# Mutating a minibinder against a Chloroflexota NUDIX hydrolase

The site on this NUDIX hydrolase from Chloroflexota posed a problem of mixed chemistry. Its helical surface set leucines, methionines and a tyrosine among lysines and other polar groups, so a binder had to cover hydrophobic side chains without stranding the charges beside them. All structures and binding changes described here came from computational prediction, and none was measured in the lab.

Target sequence: MQIQNRKSKIVNRKSNCPYAVRAVLVDGKHILFIHHNCHDPGLFDKWTFPGGRLDPDEIDPLTALHREMREELSVEIEVLSELGVFYSRSGLDYTIFVARPLGPLGPLKSDEIREVAWLTPAEVYEWHLREKLQFGFEMNVVLAYLKQMKQ

Starting binder, 68 residues: MKSTADRVKERVAELFSDPEWQERADEILDLAEDMGVDVSAFLLMETQEEYDKLLIKALKEIEEKMDD

Computed backbone of the complex, before any changes:
Amino acid sequence: MQIQNRKSKIVNRKSNCPYAVRAVLVDGKHILFIHHNCHDPGLFDKWTFPGGRLDPDEIDPLTALHREMREELSVEIEVLSELGVFYSRSGLDYTIFVARPLGPLGPLKSDEIREVAWLTPAEVYEWHLREKLQFGFEMNVVLAYLKQMKQ
Amino acid sequence: MKSTADRVKERVAELFSDPEWQERADEILDLAEDMGVDVSAFLLMETQEEYDKLLIKALKEIEEKMDD
Repeated sequence: MQIQNRKSKIVNRKSNCPYAVRAVLVDGKHILFIHHNCHDPGLFDKWTFPGGRLDPDEIDPLTALHREMREELSVEIEVLSELGVFYSRSGLDYTIFVARPLGPLGPLKSDEIREVAWLTPAEVYEWHLREKLQFGFEMNVVLAYLKQMKQ
Repeated sequence: MKSTADRVKERVAELFSDPEWQERADEILDLAEDMGVDVSAFLLMETQEEYDKLLIKALKEIEEKMDD
């Protein structure tokens, strides 16, 4: 079908199978952020939403989302809505959902997650200005969430 | 026909030139105005720092109204 090297385009991904999924996990006005135990120097000390890449045989982004919440946060979730697709600076596609926890967070996956923080939208914007956020699009995601809630 | 938020956006476009940042700020202003947050103080700001502080304040007011 396609004769392209791996560097040139994201067209190698299925249109309904994103690179990764992440959750805007909400509790009242607070949104959960995680601090990755990332070995990549560019991502050290950065915060973002919980979630991760789809497993090689996963074809349903919701299956991946539930799995990631169980693995990272030991929590079951209720998915409330989909915010859509957001792109990393390198063009990787992330499908982001709004969800709520169905109980307290359990043990964190300590080899991957250092800690969590519950942030209000104003705090997310403050952290964006201080360059503490991993992707840079996190405030755009929060704004999309707030627009959905206003409706 | 111009809302206060629209007048703020025009002033911001004259003062600053970062379109990606401005798009985000414009969304905050629109949301704030739609929810009844007073954005008129933005007409008096002169610096990026003042603008960022006002945006943070607007977000806090949006959050308070969503709790109601």

The binder met the target through its helices 2 and 4. Each round made one mutation in the parent sequence, meaning the best design up to that point, and compared the two.

## Round 1: M66L

Binder M66, on helix 4, lay against target L146 and M149. Incorporating M66L was predicted to boost affinity, and the mutation was carried forward.

Leucine kept only the M149 contact. Elsewhere, binder D52 settled against target Y125, while binder D34 stopped packing against K150 but kept their salt bridge. A less flexible hydrophobic side chain may have cost less to order, though the contacts gave no clear explanation.

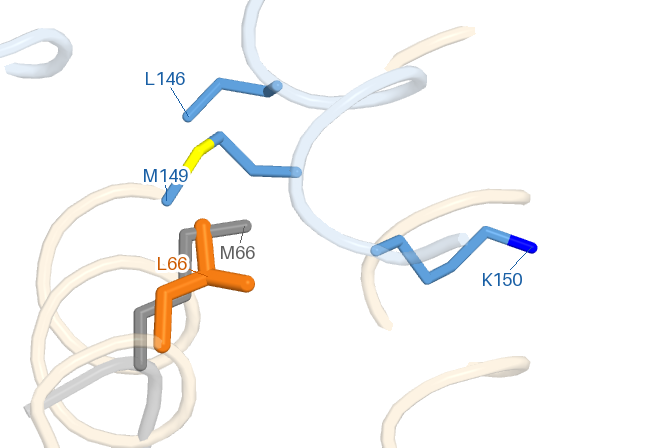
M66L beside target L146, M149 and K150, with the old side chain gray, the new one orange and target residues blue. Each close-up shows one of several predicted models, with close polar atoms joined by dashes; the text follows the consensus of the predictions, so the two can differ.

## Round 2: L59F

Binder L59 sat on helix 4 among target A122, Y125 and M139. For L59F, the computed verdict was a large loss.

The variant could not be placed reliably on the target, so its contacts were unknown. A rigid phenyl ring was probably too bulky for the space that leucine filled.

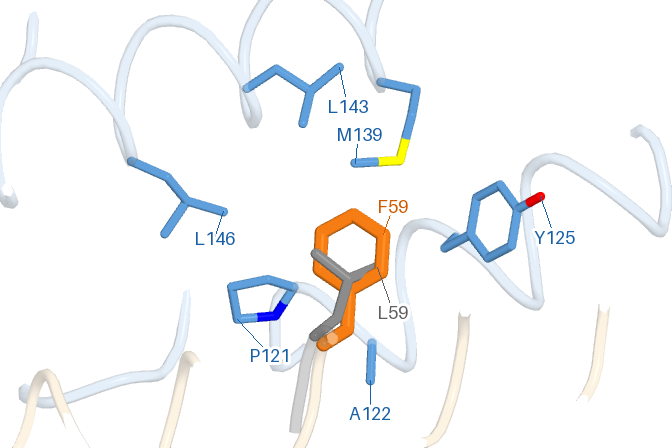
L59F with target A122, Y125, M139 and nearby residues.

## Round 3: K60N

Binder K60, also on helix 4, rested against target A122. With K60N, predicted binding came out weaker than for the parent sequence.

Asparagine only grazed A122, suggesting that lysine's long aliphatic stem had been useful. Binder D52 also lost its hold on Y125, and binder R24 traded its hydrogen bond to H128 for one to the G136 backbone, so the cost may not have been purely local.

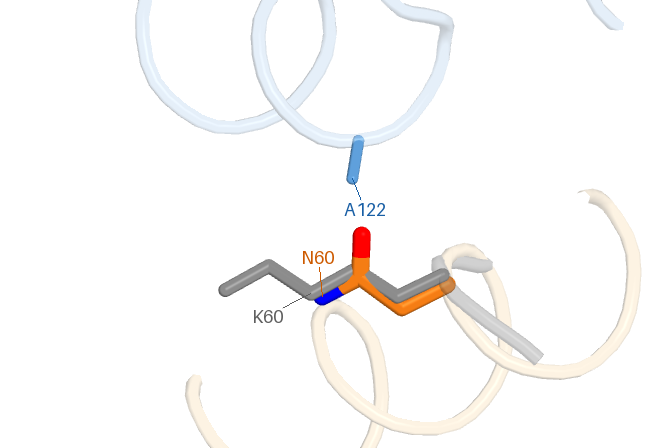
K60N beside target A122.

## Round 4: E63K

Binder E63 on helix 4 leaned on target P121 and hydrogen-bonded to the backbone of A122. When E63K was made, modelled binding went down sharply.

Lysine touched P121 and K29 but made no backbone bond, and added contacts from binder D34 and L66 did not compensate. Backbone NH groups at the start of a helix, where A122 sat, favor an acceptor such as a carboxylate. Lysine could not fill that role, and it also brought a positive charge up to target K29.

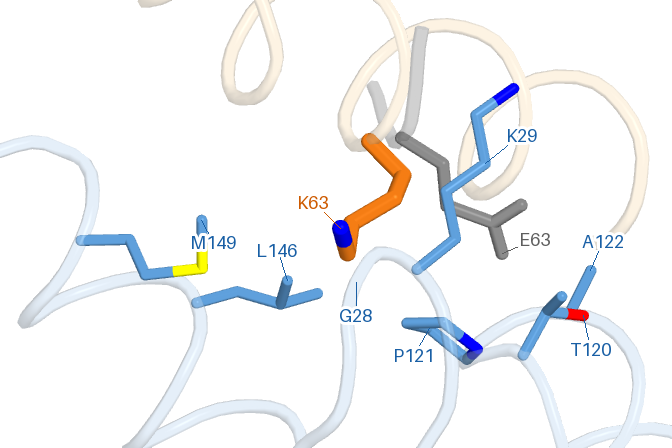
E63K with target K29, P121, A122 and their neighbors.

## Round 5: L31Q

Binder L31, on helix 2, contacted target L146 and K150. Incorporating L31Q was predicted to raise affinity, and it joined M66L in the parent sequence.

Glutamine hydrogen-bonded to the L143 backbone and lay along K147. Binder E64 gained a salt bridge to target K29, while binder E27 lost its bridge to K147. Flanked by lysines, this spot may have suited a side chain with a polar tip, although the new bridge could also have contributed.

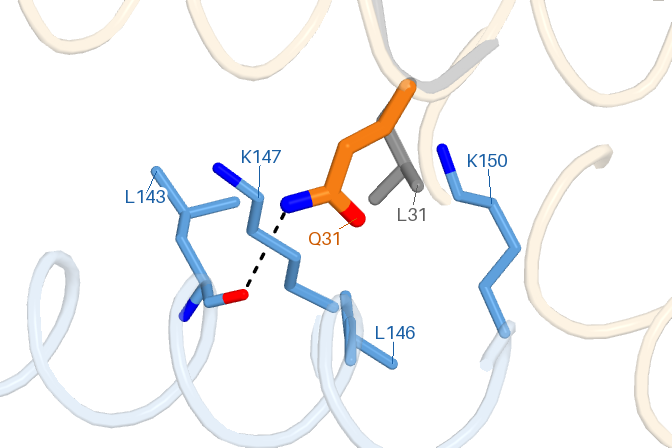
L31Q among target L143, L146, K147 and K150.

## Round 6: E64D

Binder E64 on helix 4 now paired with target K29, a loop residue. The computed verdict on E64D was a loss.

Aspartate kept the salt bridge, so the contacts did not account for the drop. Its shorter reach or lower helix propensity might have been responsible.

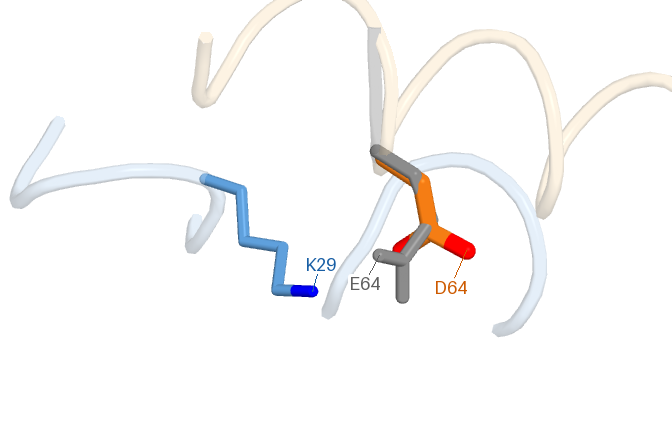
E64D beside target K29.

## Round 7: E63V

Binder E63 still held target P121 and the A122 backbone. With E63V, predicted binding came out far weaker than for the parent sequence.

Valine touched K29 and P121, but the binder shifted on the target and the bridge from E64 to K29 broke. Neutral valine and cationic lysine had both given up the bond to A122, which pointed to the missing acceptor as their shared problem.

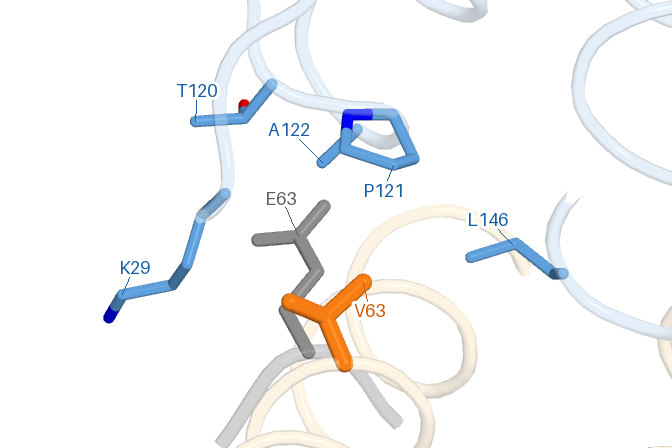
E63V with target K29, T120, P121 and A122.

## Round 8: E64F

The contact made by binder E64 was its salt bridge to target K29. When E64F was made, modelled binding fell steeply.

No dependable binding arrangement emerged. Phenylalanine removed the charge and added a large nonpolar ring, and either could have hurt. The smaller loss with aspartate was consistent with an acid being useful here.

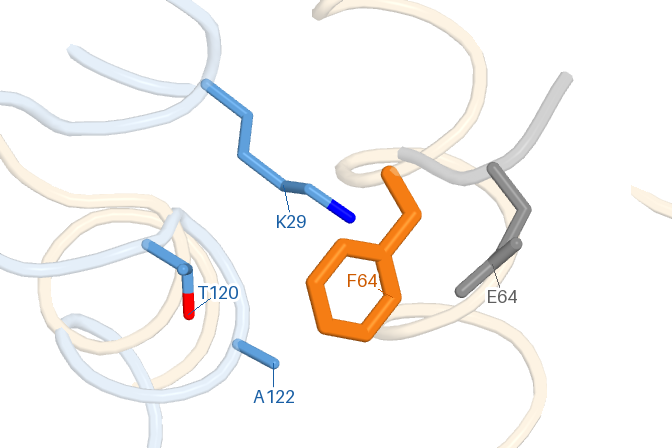
E64F laid onto the earlier design's pose, near target K29, T120 and A122.

## Round 9: L59Y

Binder L59 remained nestled among target A122, Y125 and M139. Incorporating L59Y was predicted to reduce affinity greatly.

As with phenylalanine, the position of the binder became uncertain. The added hydroxyl offered no rescue, and the two results together suggested too little room for an aromatic ring.

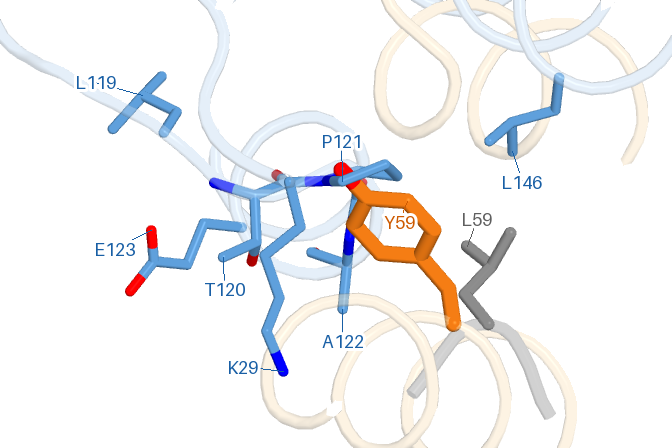
L59Y laid onto the earlier design's pose, near target P121, A122 and L146.

## Round 10: I28D

Binder I28 on helix 2 spanned target Y125 and L143. For I28D, the computed verdict was a heavy loss.

The prediction settled on no trustworthy complex. Aspartate would have removed hydrophobic packing and put a charge between an aromatic ring and a leucine, where shedding its water was probably costly.

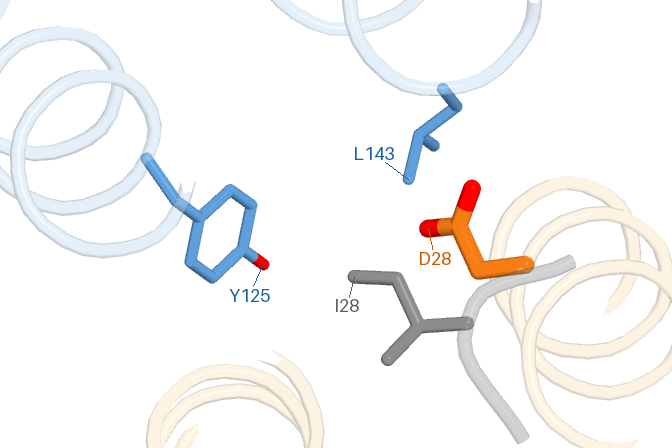
I28D with target Y125 and L143.

## Round 11: D52N

Binder D52 on helix 4 hydrogen-bonded to target Y125 and touched both that residue and L129. With D52N, predicted binding came out stronger, and the parent sequence now carried M66L, L31Q and D52N.

Asparagine made the same contacts, so these did not explain the gain. Plausibly, a neutral amide preserved the hydrogen bond while being easier than a carboxylate to bury beside L129.

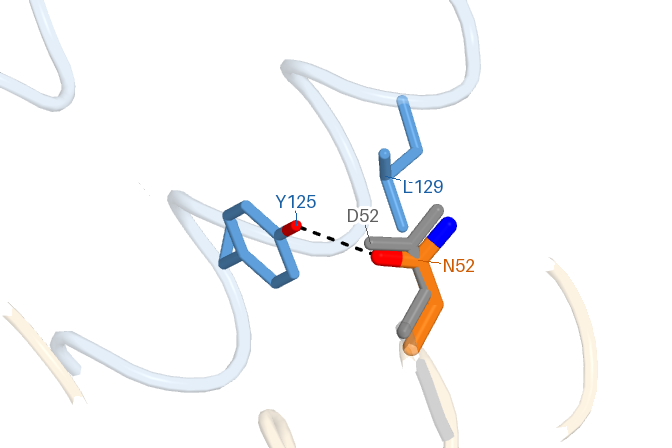
D52N beside target Y125 and L129.

## Round 12: D34S

Binder D34, on helix 2, formed a salt bridge with target K150. When D34S was made, modelled binding stayed about where it was, and the parent sequence was retained.

Serine hydrogen-bonded to the same lysine. A neutral polar partner apparently served K150 about as well as a charged one.

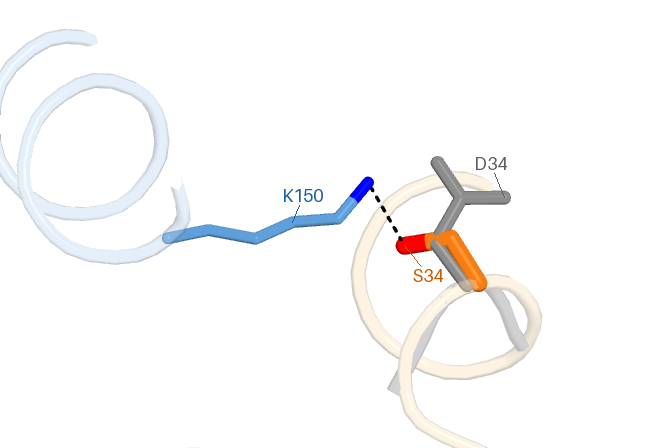
D34S beside target K150.

## Round 13: W21F

Binder W21 on helix 2 hydrogen-bonded to target Y125. Incorporating W21F was predicted to leave affinity essentially unaltered, and it was not adopted.

Phenylalanine, lacking the indole NH, only brushed Y125. Binder R24 also lost its hydrogen bond to N140, and binder I28 its contact with Y125. These interactions seemed dispensable in this variant, though the contacts did not show why losing them cost so little.

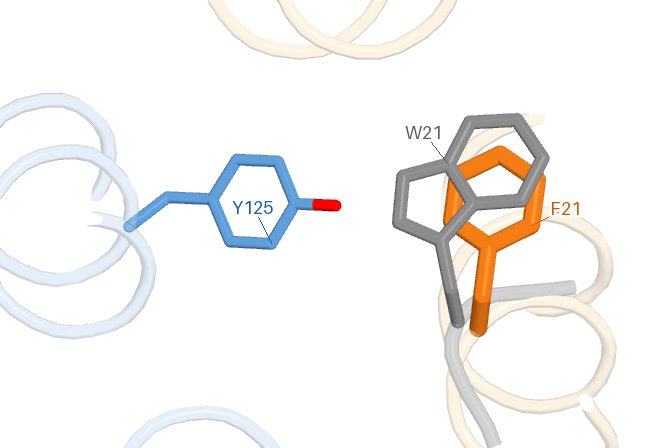
W21F beside target Y125.

## Round 14: N52V

Binder N52 hydrogen-bonded to target Y125 and sat against it and L129. The computed verdict on N52V was a large loss.

The variant had no convincing placement on the target. Aspartate and asparagine could both bond to the tyrosine, whereas valine could not, and its beta-branched shape may also have fitted poorly. Removing the charge was evidently not sufficient at this position.

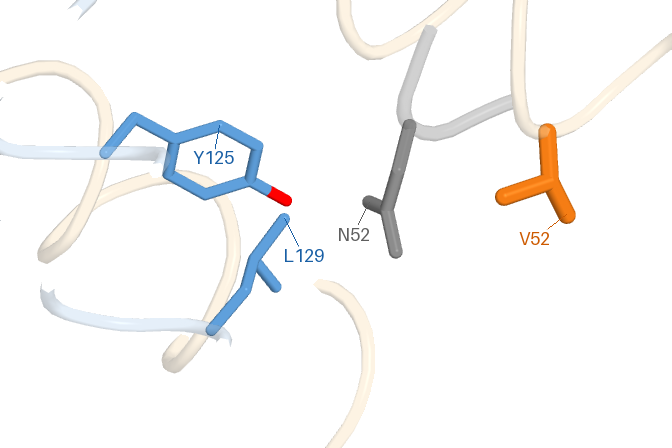
N52V laid onto the earlier design's pose, beside target Y125 and L129.

## Round 15: R24K

Binder R24 on helix 2 hydrogen-bonded to target H128 and N140 and lay across H128 and M139. With R24K, predicted binding came out weaker than for the parent sequence.

Lysine touched all three but hydrogen-bonded only to N140. Binder W21 and N52 both lost their bonds to Y125, and N52 its packing there too. Since the charge was unchanged, arginine's advantage probably lay in its broad guanidinium group, which could engage separate partners at once.

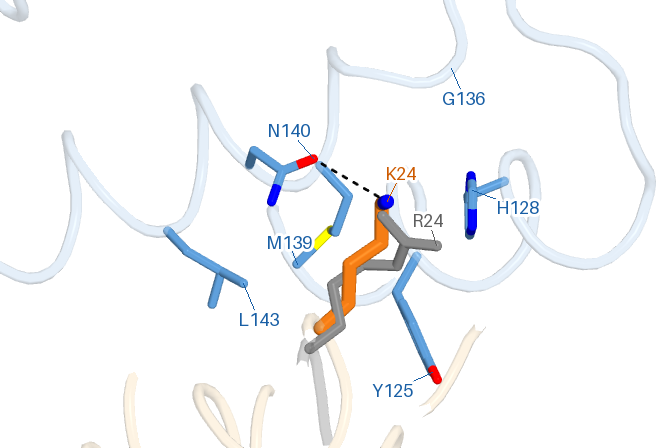
R24K with target Y125, H128, M139 and N140.

## Round 16: I56L

Binder I56 on helix 4 covered target Y125 and E126. When I56L was made, modelled binding went down.

Leucine kept both contacts and added A122, but binder N52 no longer rested against Y125. Moving the side-chain branch may have disturbed the fit around the tyrosine.

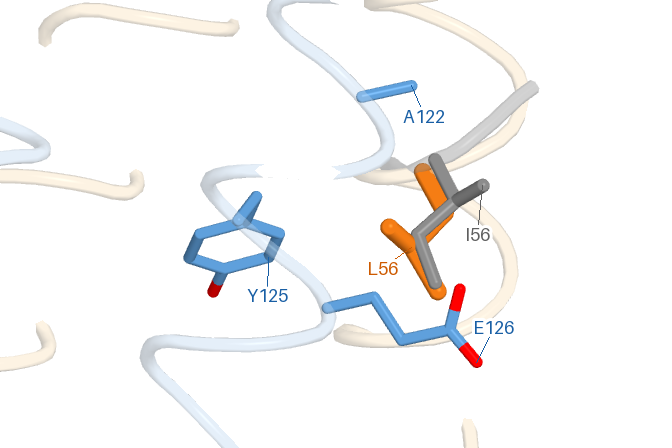
I56L with target A122, Y125 and E126.

## The resulting design

The best design combined M66L, L31Q and D52N, and was predicted to bind far better than the starting binder. Its interface was modelled with confidence and again included the salt bridge from binder E27 to target K147.

Final sequence: MKSTADRVKERVAELFSDPEWQERADEILDQAEDMGVDVSAFLLMETQEEYNKLLIKALKEIEEKLDD

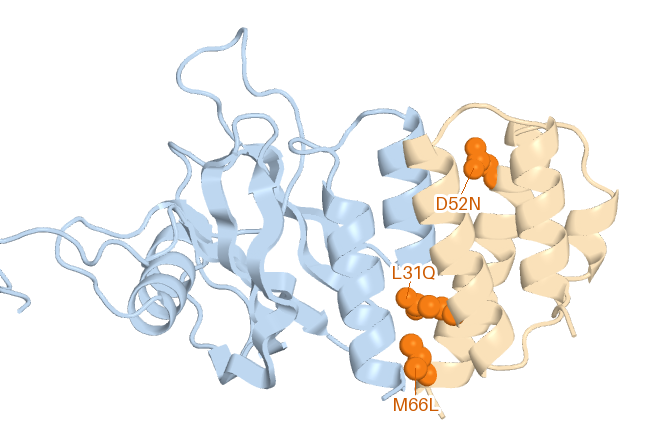
The final complex, with the target pale blue, the binder pale orange and the side chains changed by M66L, L31Q and D52N as orange spheres.

## What this target wanted from a binder

The predictions favored closely fitted aliphatic side chains around target Y125: isoleucine at binder positions 28 and 56, and leucine at 59. An acid at 28 or an aromatic ring at 59 was strongly disfavored, and even leucine at 56 lost ground. Binder L55 also touched Y125 but went untested. At position 66, beside target M149, leucine was preferred to methionine.

Around that core, the predictions favored specific polar partners. These were binder E63 for the target's A122 backbone, N52 for Y125, R24 for H128 and N140, Q31 for the L143 backbone, and E64 for K29. The substitutions most worth avoiding were those that stripped the hydrogen-bond acceptor or charge partner from positions 52, 63 or 64. Smaller penalties came with aspartate at 64, lysine at 24, and asparagine in place of binder K60, whose length appeared useful against A122.

Binder positions 21 and 34 were more forgiving, accepting phenylalanine and serine respectively with little change in predicted binding.